# Nanobody mutations against a Bacillales SCP2 domain

The target was an SCP2 domain-containing protein from Bacillales, possibly one domain of a larger chain.

Target sequence: MGNPLNALSLDEIWAKIGQELEAKPEPIQDEHIRYEFIIDEKGEVTRWQLLLDKGRAEIFPGIAGEPACTLELSGKHFRKLLTGDLNSMAAFMTGKLKVFGNVGFALKLENLLKEYQFTG

Starting nanobody (VHH): EVQLQESGGGLVQAGGSLRLSCAASGSTFSILDMGWYRQAPGKQREVVAVILSGGSTYYVDSVKGRFTISRDNAKNTVYLQMNSLKPEDTAVYYCNVLEQRPGRPNEWGKGTLVTVSS

Co-folded model of the target and the binder:
Amino acid sequence: MGNPLNALSLDEIWAKIGQELEAKPEPIQDEHIRYEFIIDEKGEVTRWQLLLDKGRAEIFPGIAGEPACTLELSGKHFRKLLTGDLNSMAAFMTGKLKVFGNVGFALKLENLLKEYQFTG
Amino acid sequence: EVQLQESGGGLVQAGGSLRLSCAASGSTFSILDMGWYRQAPGKQREVVAVILSGGSTYYVDSVKGRFTISRDNAKNTVYLQMNSLKPEDTAVYYCNVLEQRPGRPNEWGKGTLVTVSS
């Protein structure tokens, strides 16, 4: 049984992320941070940014500002991160997740994403 | 810039213990996330334990229950208590900050050699 997000393209996944963050702003109410994601989807590398600002979320394809934390991972591991099936520290310690900037922000993001359900 | 110096390595029998120290220079130590790494001959350097500035700790499976990472912010020092040592723990051990910046790779110290004899 694979990850339920496997049926979605990255574009569709990011649209769903935007929808869920807009619908439930409480977990990001105190956030003021820009994350960057470098995602290797079966050899195709794309870059995305997520700005969390006081209960609002903005998603940018490409580079829109200076991120506090950049996460580099495969599309498979990105999907696992979103469904709560990726242990970020374990992935970092084994090289499956590369983090530029503060590793603690990646852990905070993992916990924050568990407040959401991106399947559906 | 943070300067790091590892110490406490040595030769120990299997089942023995060692305590490694990592002394840091700089006034920002308390806000740094720190890690212990090791490199066995012919292998890549790997992280073995992490301690975040807030005190949370993490370990690779091969050392869980045997190694304990801790910090003393007043002394700008990170420790690695290594118990129940095994020959496969033989390596040069390094400490470093976890933060990476694009275009500015972290610099590594000389490390401290741990040799575990059977």
């Amino acid at each position: 049984m694979g990850n339920p997000l496997n049926a979605l393209s990255l574009d569709e996944i990011w649209a769903k992320i935007g929808q869920e963050l807009e619908a439930k702003p409480e977990p990001i109410q105190d956030e003021h941070i820009r994350y960057e994601f470098i995602i290797d989807e079966k050899g195709e590398v794309t870059r995305w940014q997520l700005l969390l600002d006081k209960g609002r979320a903005e998603i940018f394809p490409g580079i829109a500002g200076e991120p506090a934390c950049t996460l580099e991972l495969s599309g498979k591991h990105f999907r696992k991160l979103l469904t709560g099936d990726l242990n970020s520290m374990a992935a970092f310690m084994t090289g499956k997740l590369k983090v530029f900037g503060n590793v603690g922000f990646a852990l905070k993001l993992e916990n924050l994403l568990k407040e959401y359900q991106f399947t559906g | 810039e943070v300067q790091l110096q590892e110490s406490g390595g040595g030769l120990v029998q299997a089942g023995g213990s060692l305590r490694l120290s990592c002394a840091a220079s700089g006034s920002t130590f308390s806000i740094l996330d720190m890690g212990w790494y090791r490199q066995a001959p012919g292998k890549q350097r790997e992280v073995v334990a992490v301690i975040l500035s807030g005190g949370s700790t993490y370990y690779v499976d091969s050392v869980k229950g045997r190694f304990t990472i801790s910090r003393d912010n007043a002394k700008n020092t990170v420790y690695l208590q290594m118990n129940s040592l095994k020959p496969e723990d033989t390596a040069v051990y390094y400490c470093n900050v976890l933060e990476q910046r694009p275009g500015r790779p972290n610099e590594w110290g000389k490390g401290t050699l741990v040799t575990v004899s059977s």

The site combined a greasy helical patch (Met89, Phe92, Met93, Val103, Leu107) with a strand and loop running from Val99 to Asn102. The binder's CDR2 and framework initially covered the methionines, while CDR3 followed the strand and loop. Nanobody numbering is sequential.

Every structure and every effect on binding described here was computed, not measured. Each candidate was built from and compared with the working design, the best so far, and its mutations were kept only if it did better.

## p.Asp33Ser + p.Tyr59Asn + p.Leu98Asn

Binder Asp33 grazed target Asn102, Val103 and Gly104, Tyr59 grazed Met93, and Leu98 rested on Val103. Predicted affinity fell. No reliable pose emerged, so no single mutation could be blamed.

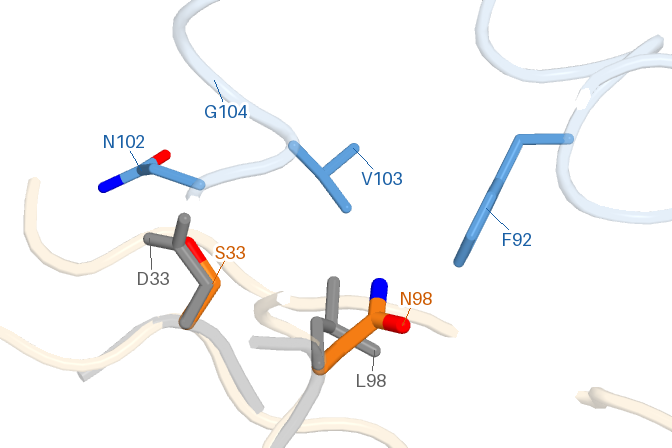
p.Leu98Asn + p.Asp33Ser on the earlier pose near target Phe92 and Val103, with old side chains gray, new ones orange and target residues blue. These views use one predicted model apiece and draw its polar contacts as dashes; only those that persist from model to model count as bonds in the text.

## p.Val50Tyr + p.Tyr58Arg + p.Leu98Arg

Binder Val50 and Tyr58 lay against target Met89, Tyr58 also against Leu107, and Leu98 against Val103. The trio was expected to hurt binding. Its placement was uncertain, but two positive charges may have suited this nonpolar surface poorly.

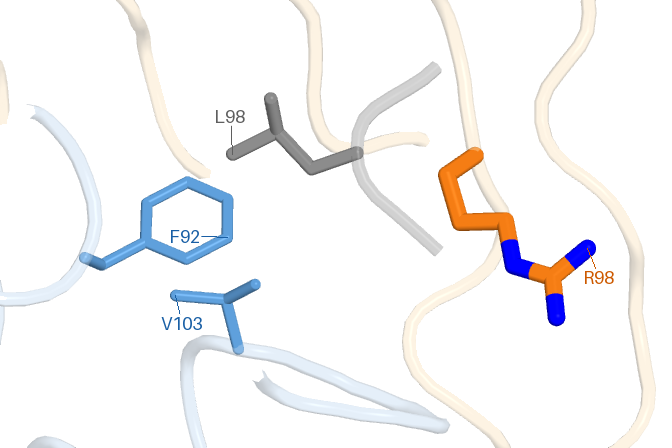
p.Leu98Arg on the earlier pose, beside target Phe92 and Val103.

## p.Asp33Phe + p.Leu52Ala + p.Tyr59Arg

All three binder residues made marginal contact: Asp33 around target Val103, Leu52 with Leu107, and Tyr59 with Met93. Replacing them was predicted to be harmful. Without a trustworthy pose, the cause stayed open.

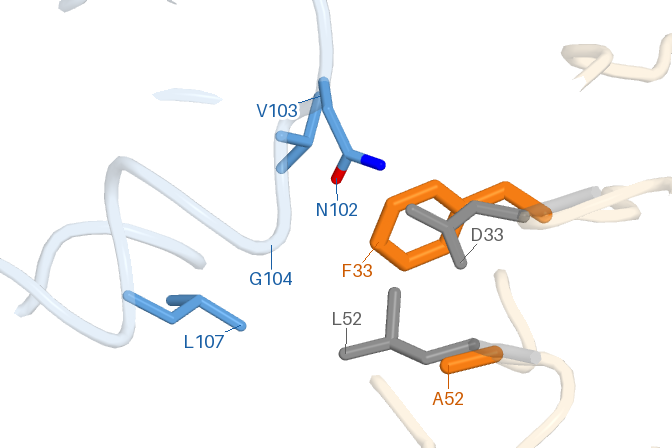
p.Asp33Phe + p.Leu52Ala on the earlier pose, near target Asn102, Val103 and Leu107.

## p.Asp33Tyr

Binder Asp33, which brushed target Asn102 through Gly104, changed alone. Predicted affinity fell, and the complex could not be modelled with confidence. A large ring may not have fitted where the target's loop entered a helix.

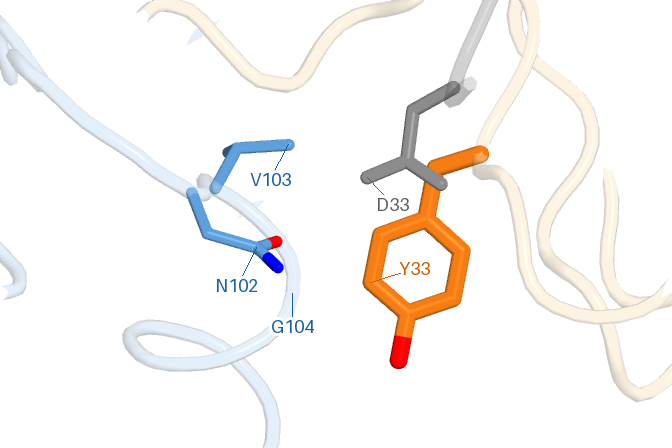
p.Asp33Tyr beside target Asn102, Val103 and Gly104.

## p.Asp33Val + p.Tyr58Glu + p.Tyr59Ile

Binder Tyr58 covered target Met89 and Leu107, while Asp33 skimmed the Val103 region and Tyr59 skimmed Met93. The combination was predicted to diminish binding. No dependable pose resulted, though a carboxylate would plausibly cover greasy side chains less well than a ring.

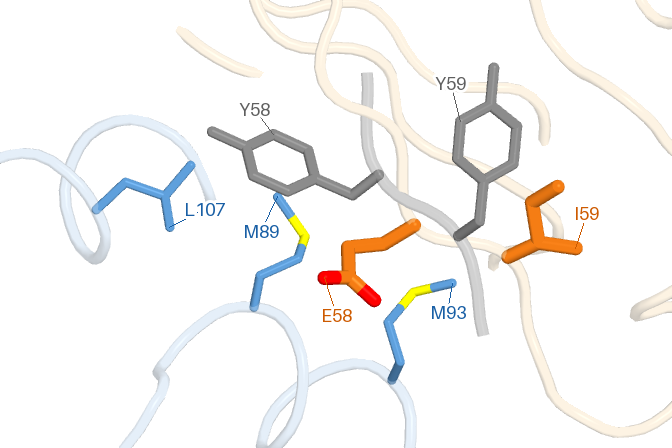
p.Tyr58Glu + p.Tyr59Ile near target Met89, Met93 and Leu107.

## p.Gln100Arg

Binder Gln100 leaned on target Phe100 and shared a backbone hydrogen bond with Gly101. Arginine was expected to hurt. The pose became unreliable, perhaps because the longer, charged side chain disturbed CDR3's approach.

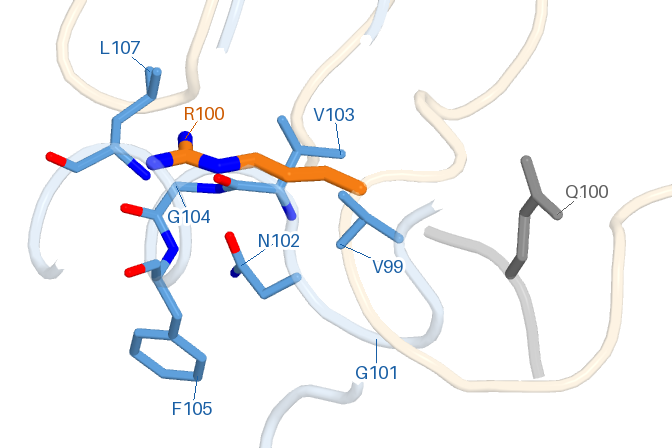
p.Gln100Arg on the earlier pose, near target Val99, Gly101 and Asn102.

## p.Asn106Arg

Binder Asn106, in CDR3, had no consistent contact with the target. Predicted affinity rose, and the mutation entered the working design. Arg106 made no lasting contact either. Elsewhere, binder Val50 gained target Met93 and Tyr58 lost Leu107, which did not clearly explain the benefit.

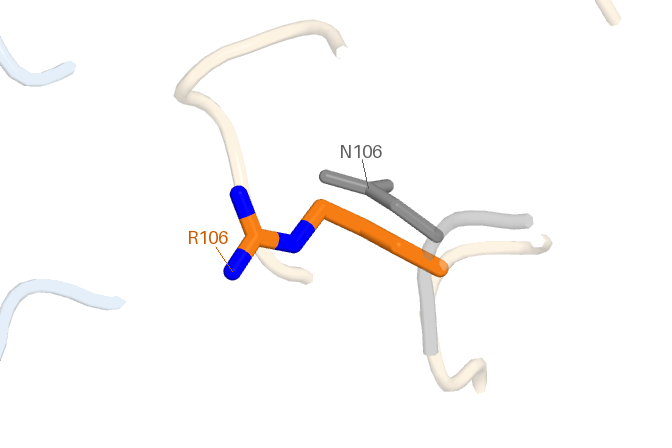
p.Asn106Arg, with no target residue close enough to draw.

## p.Leu98Gln

In the working design, binder Leu98 nestled against target Phe92 and Val103. Glutamine was predicted to be very harmful and gave no credible pose. In this background, it may have given up nonpolar packing without finding partners for its amide.

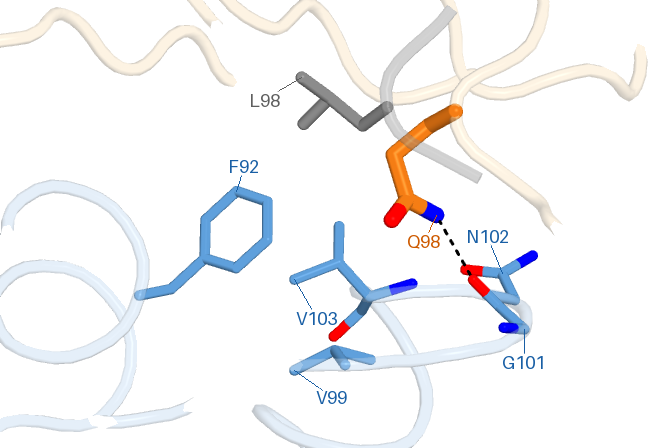
p.Leu98Gln among target Phe92, Val99, Gly101 and Val103.

## p.Ser53Asn + p.Leu98Gln + p.Glu99Pro

Binder Ser53 had no regular partner, Leu98 met target Phe92 and Val103, and Glu99 met Gly101. Together the mutations were predicted to diminish binding. The pose was doubtful, and the other two changes had not rescued Gln98.

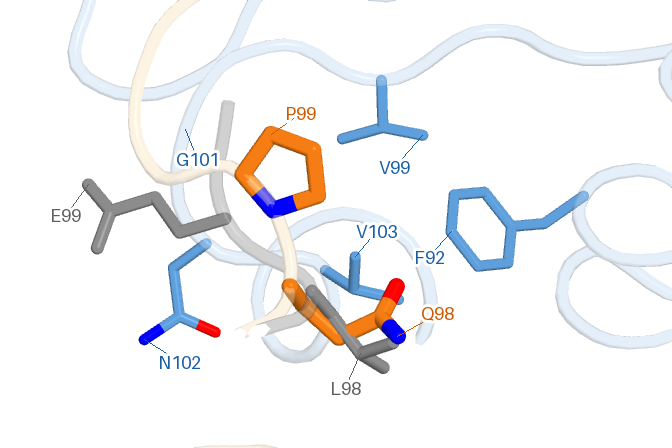
p.Glu99Pro + p.Leu98Gln on the earlier pose, near target Phe92, Gly101 and Val103.

## p.Ser53Asn + p.Thr57Ala + p.Leu98Gln

Binder Ser53 and Thr57 made no sustained contact, whereas Leu98 touched target Phe92 and Val103. Predicted affinity fell. The binder again lacked a clear placement, with Gln98 the likely common cause.

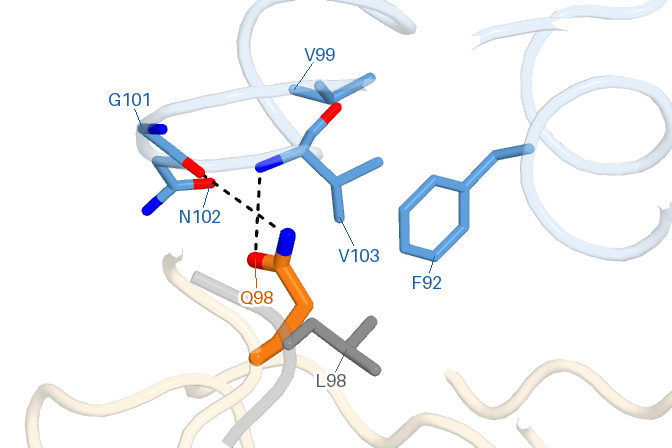
p.Leu98Gln near target Phe92, Gly101 and Val103.

## p.Asp33Tyr + p.Val50Ile + p.Leu52Tyr

Binder Val50 sat on target Met93, Leu52 grazed Met89 and Leu107, and Asp33 grazed Asn102 through Gly104. Enlarging all three was expected to hurt badly. Crowding was a plausible reason, although no firm pose was available to show it.

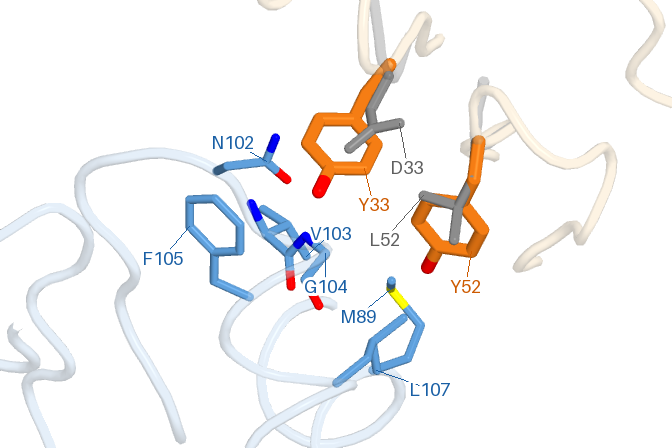
p.Asp33Tyr + p.Leu52Tyr on the earlier pose, near target Met89, Val103 and Leu107.

## p.Ser53Asn + p.Thr57Ala + p.Glu99Pro

Binder Glu99 rested on target Gly101, while Ser53 and Thr57 lacked stable contacts. The set was predicted to boost binding, and all three mutations were carried forward.

Pro99 lay against target Phe100 and made a backbone hydrogen bond with Gly101. Asn53 brushed Asn102, and Ala57 stayed free. Binder Asp33 gained a hydrogen bond to the Val103 backbone, Val50 reached Phe92, and Leu52 reached Val103. Proline restricts backbone motion and may have set CDR3 in a better shape, though the three mutations shared the credit.

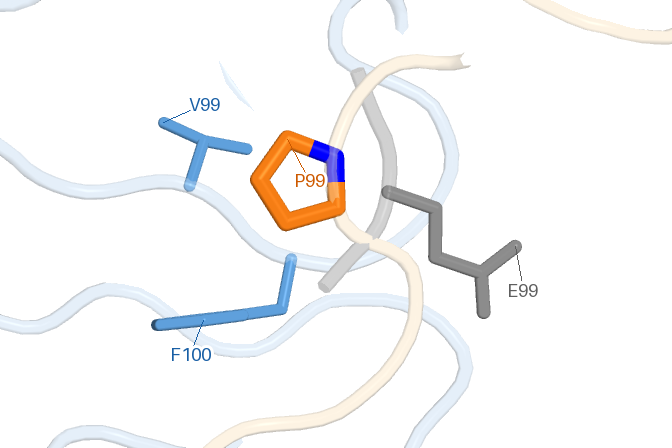
p.Glu99Pro beside target Val99 and Phe100, with the old binder laid onto the new pose.

## p.Tyr58Asp + p.Pro99Gln + p.Arg101Tyr

Binder Tyr58 covered target Met89, Pro99 engaged Phe100 and the Gly101 backbone, and Arg101 grazed Phe100. Predicted affinity fell sharply, with no convincing pose. Losing both the aromatic cover and the rigid proline may have loosened two parts of the interface.

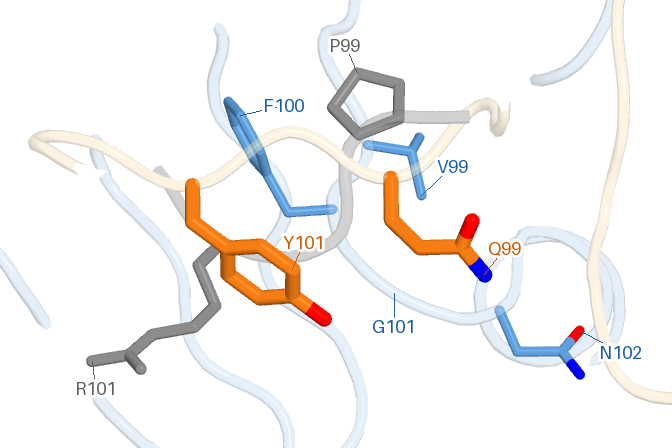
p.Pro99Gln + p.Arg101Tyr on the earlier pose, near target Phe100 and Gly101.

## p.Asp33Thr + p.Asn53Gly + p.Tyr58Phe

Binder Asp33 hydrogen-bonded to the target's Val103 backbone, Asn53 brushed Asn102, and Tyr58 lay on Met89. The candidate was predicted to diminish binding greatly.

Thr33 merely pressed against Val103, Gly53 lost contact, and binder Gln100 lost its backbone bond with Gly101. Phe58 covered Met89 and Leu107, and Leu98 gained Val103. The added packing apparently could not replace the lost hydrogen bonds.

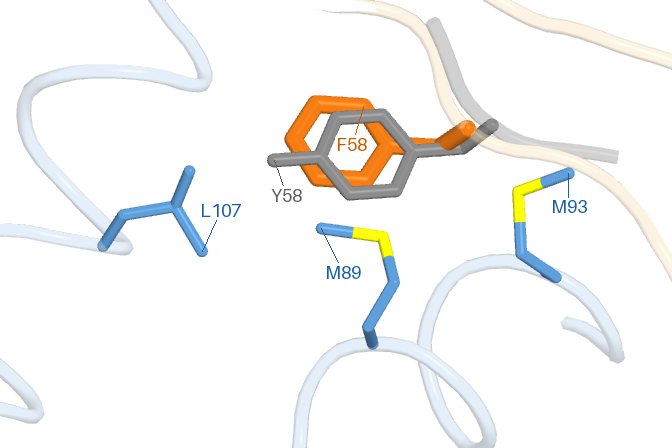
p.Tyr58Phe near target Met89, Met93 and Leu107.

## p.Pro99Glu

Binder Pro99, which lay on target Phe100 and bonded to the Gly101 backbone, reverted to glutamate. This was predicted to be very harmful.

Glu99 only rested on Gly101. Binder Asp33 lost its bond to Val103, Val50 lost Phe92, and Leu52 lost Val103, although Val50 gained Met89 and Leu98 gained Val103. This single change isolated proline's value and suggested that it positioned all three CDRs.

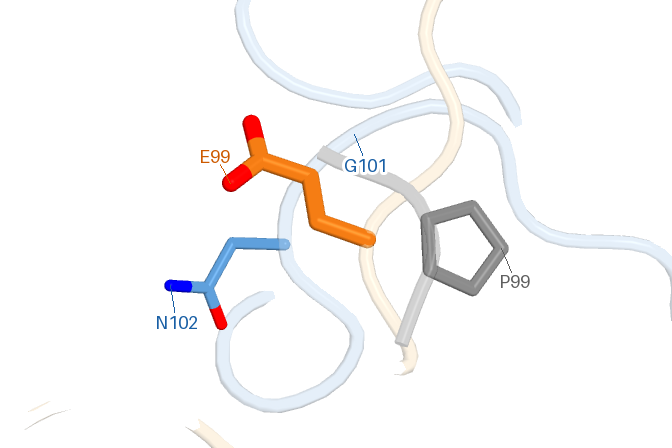
p.Pro99Glu beside target Gly101 and Asn102, with the old binder laid onto the new pose.

## p.Thr28Ile + p.Gly54Asp + p.Leu98Gln

Binder Thr28 and Gly54 had no persistent contacts, and Leu98 touched target Phe92. Predicted affinity rose greatly, and all three joined the working design.

Gln98 fitted against Phe92 and Val103 and hydrogen-bonded to the backbones of Val99 and Gly101. The backbones of binder Ile31 and Asp33 bonded to Asn102, which Asp33 also packed against, while Gln100 lost its backbone bond with Gly101. Ile28 and Asp54 stayed out of contact.

Glutamine's amide now seemed to have partners. It had been unfavorable earlier, even alongside Asn53 and Pro99, so its fit probably depended on the wider background, and no mutation could take sole credit.

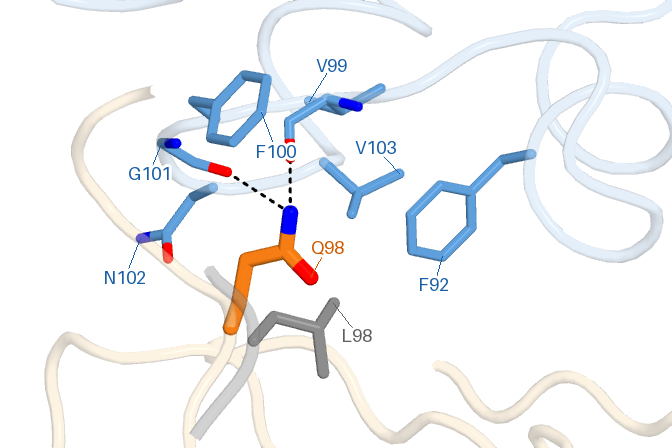
p.Leu98Gln among target Phe92, Val99, Gly101 and Val103.

## p.Ile31Val + p.Asn53Gly + p.Gln100Asn

Binder Ile31 bonded through its backbone to target Asn102, Asn53 grazed that residue, and Gln100 rested on Gly101. Shortening all three was expected to hurt severely. No reliable pose remained to explain why, and the working design stood.

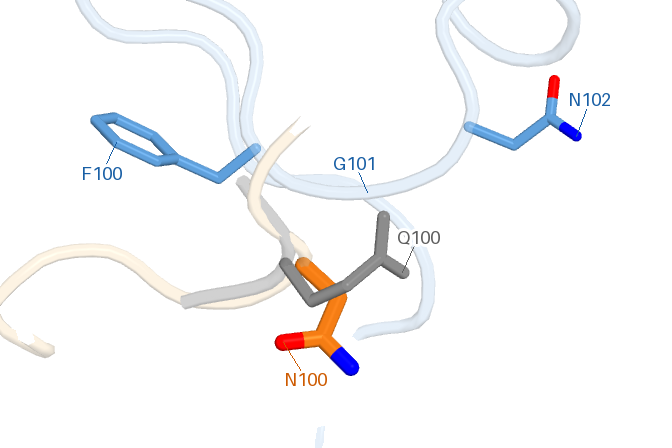
p.Gln100Asn near target Phe100, Gly101 and Asn102.

## The best design and what the target favored

The best design carried p.Thr28Ile + p.Ser53Asn + p.Gly54Asp + p.Thr57Ala + p.Leu98Gln + p.Glu99Pro + p.Asn106Arg. Its interface was modelled with confidence, and its predicted affinity was far above the start's.

Final sequence: EVQLQESGGGLVQAGGSLRLSCAASGSIFSILDMGWYRQAPGKQREVVAVILNDGSAYYVDSVKGRFTISRDNAKNTVYLQMNSLKPEDTAVYYCNVQPQRPGRPREWGKGTLVTVSS

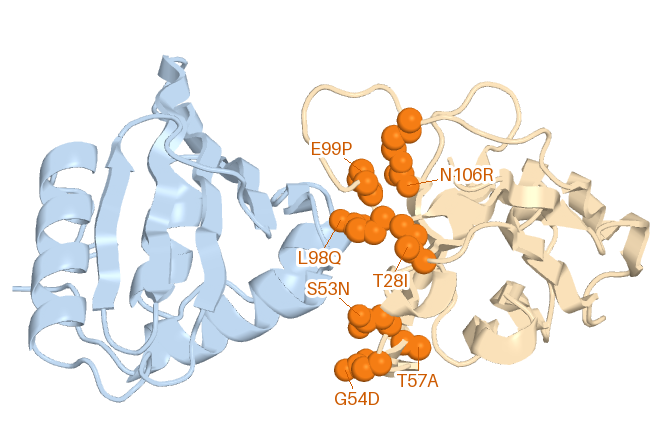
The final complex, with the target pale blue, the binder pale orange and side chains that differ from the start as orange spheres.

The predictions favored hydrogen bonds along target Val99 to Val103. These came from a rigid proline at binder position 99, a compact aspartate at 33, the backbone of 31 and, in the full background only, glutamine at 98.

Nonpolar binder side chains covered the helical patch: Val47 and Val50 on Met93, Val50 also on Phe92, Leu52 on Val103, and Tyr58 on Met89. At the edge, binder Arg101 formed a salt bridge with target Glu66, and Pro102 lay against Ile38, Thr70 and Phe100, though neither was tested alone.

Single mutations argued against tyrosine at binder position 33, arginine at 100 and giving up Pro99. Combined mutations argued less firmly against charge at 58, extra bulk at 50 and 52, and glycine at 53. Overall, the predictions favored keeping the greasy patch covered without trading away hydrogen bonds for more packing.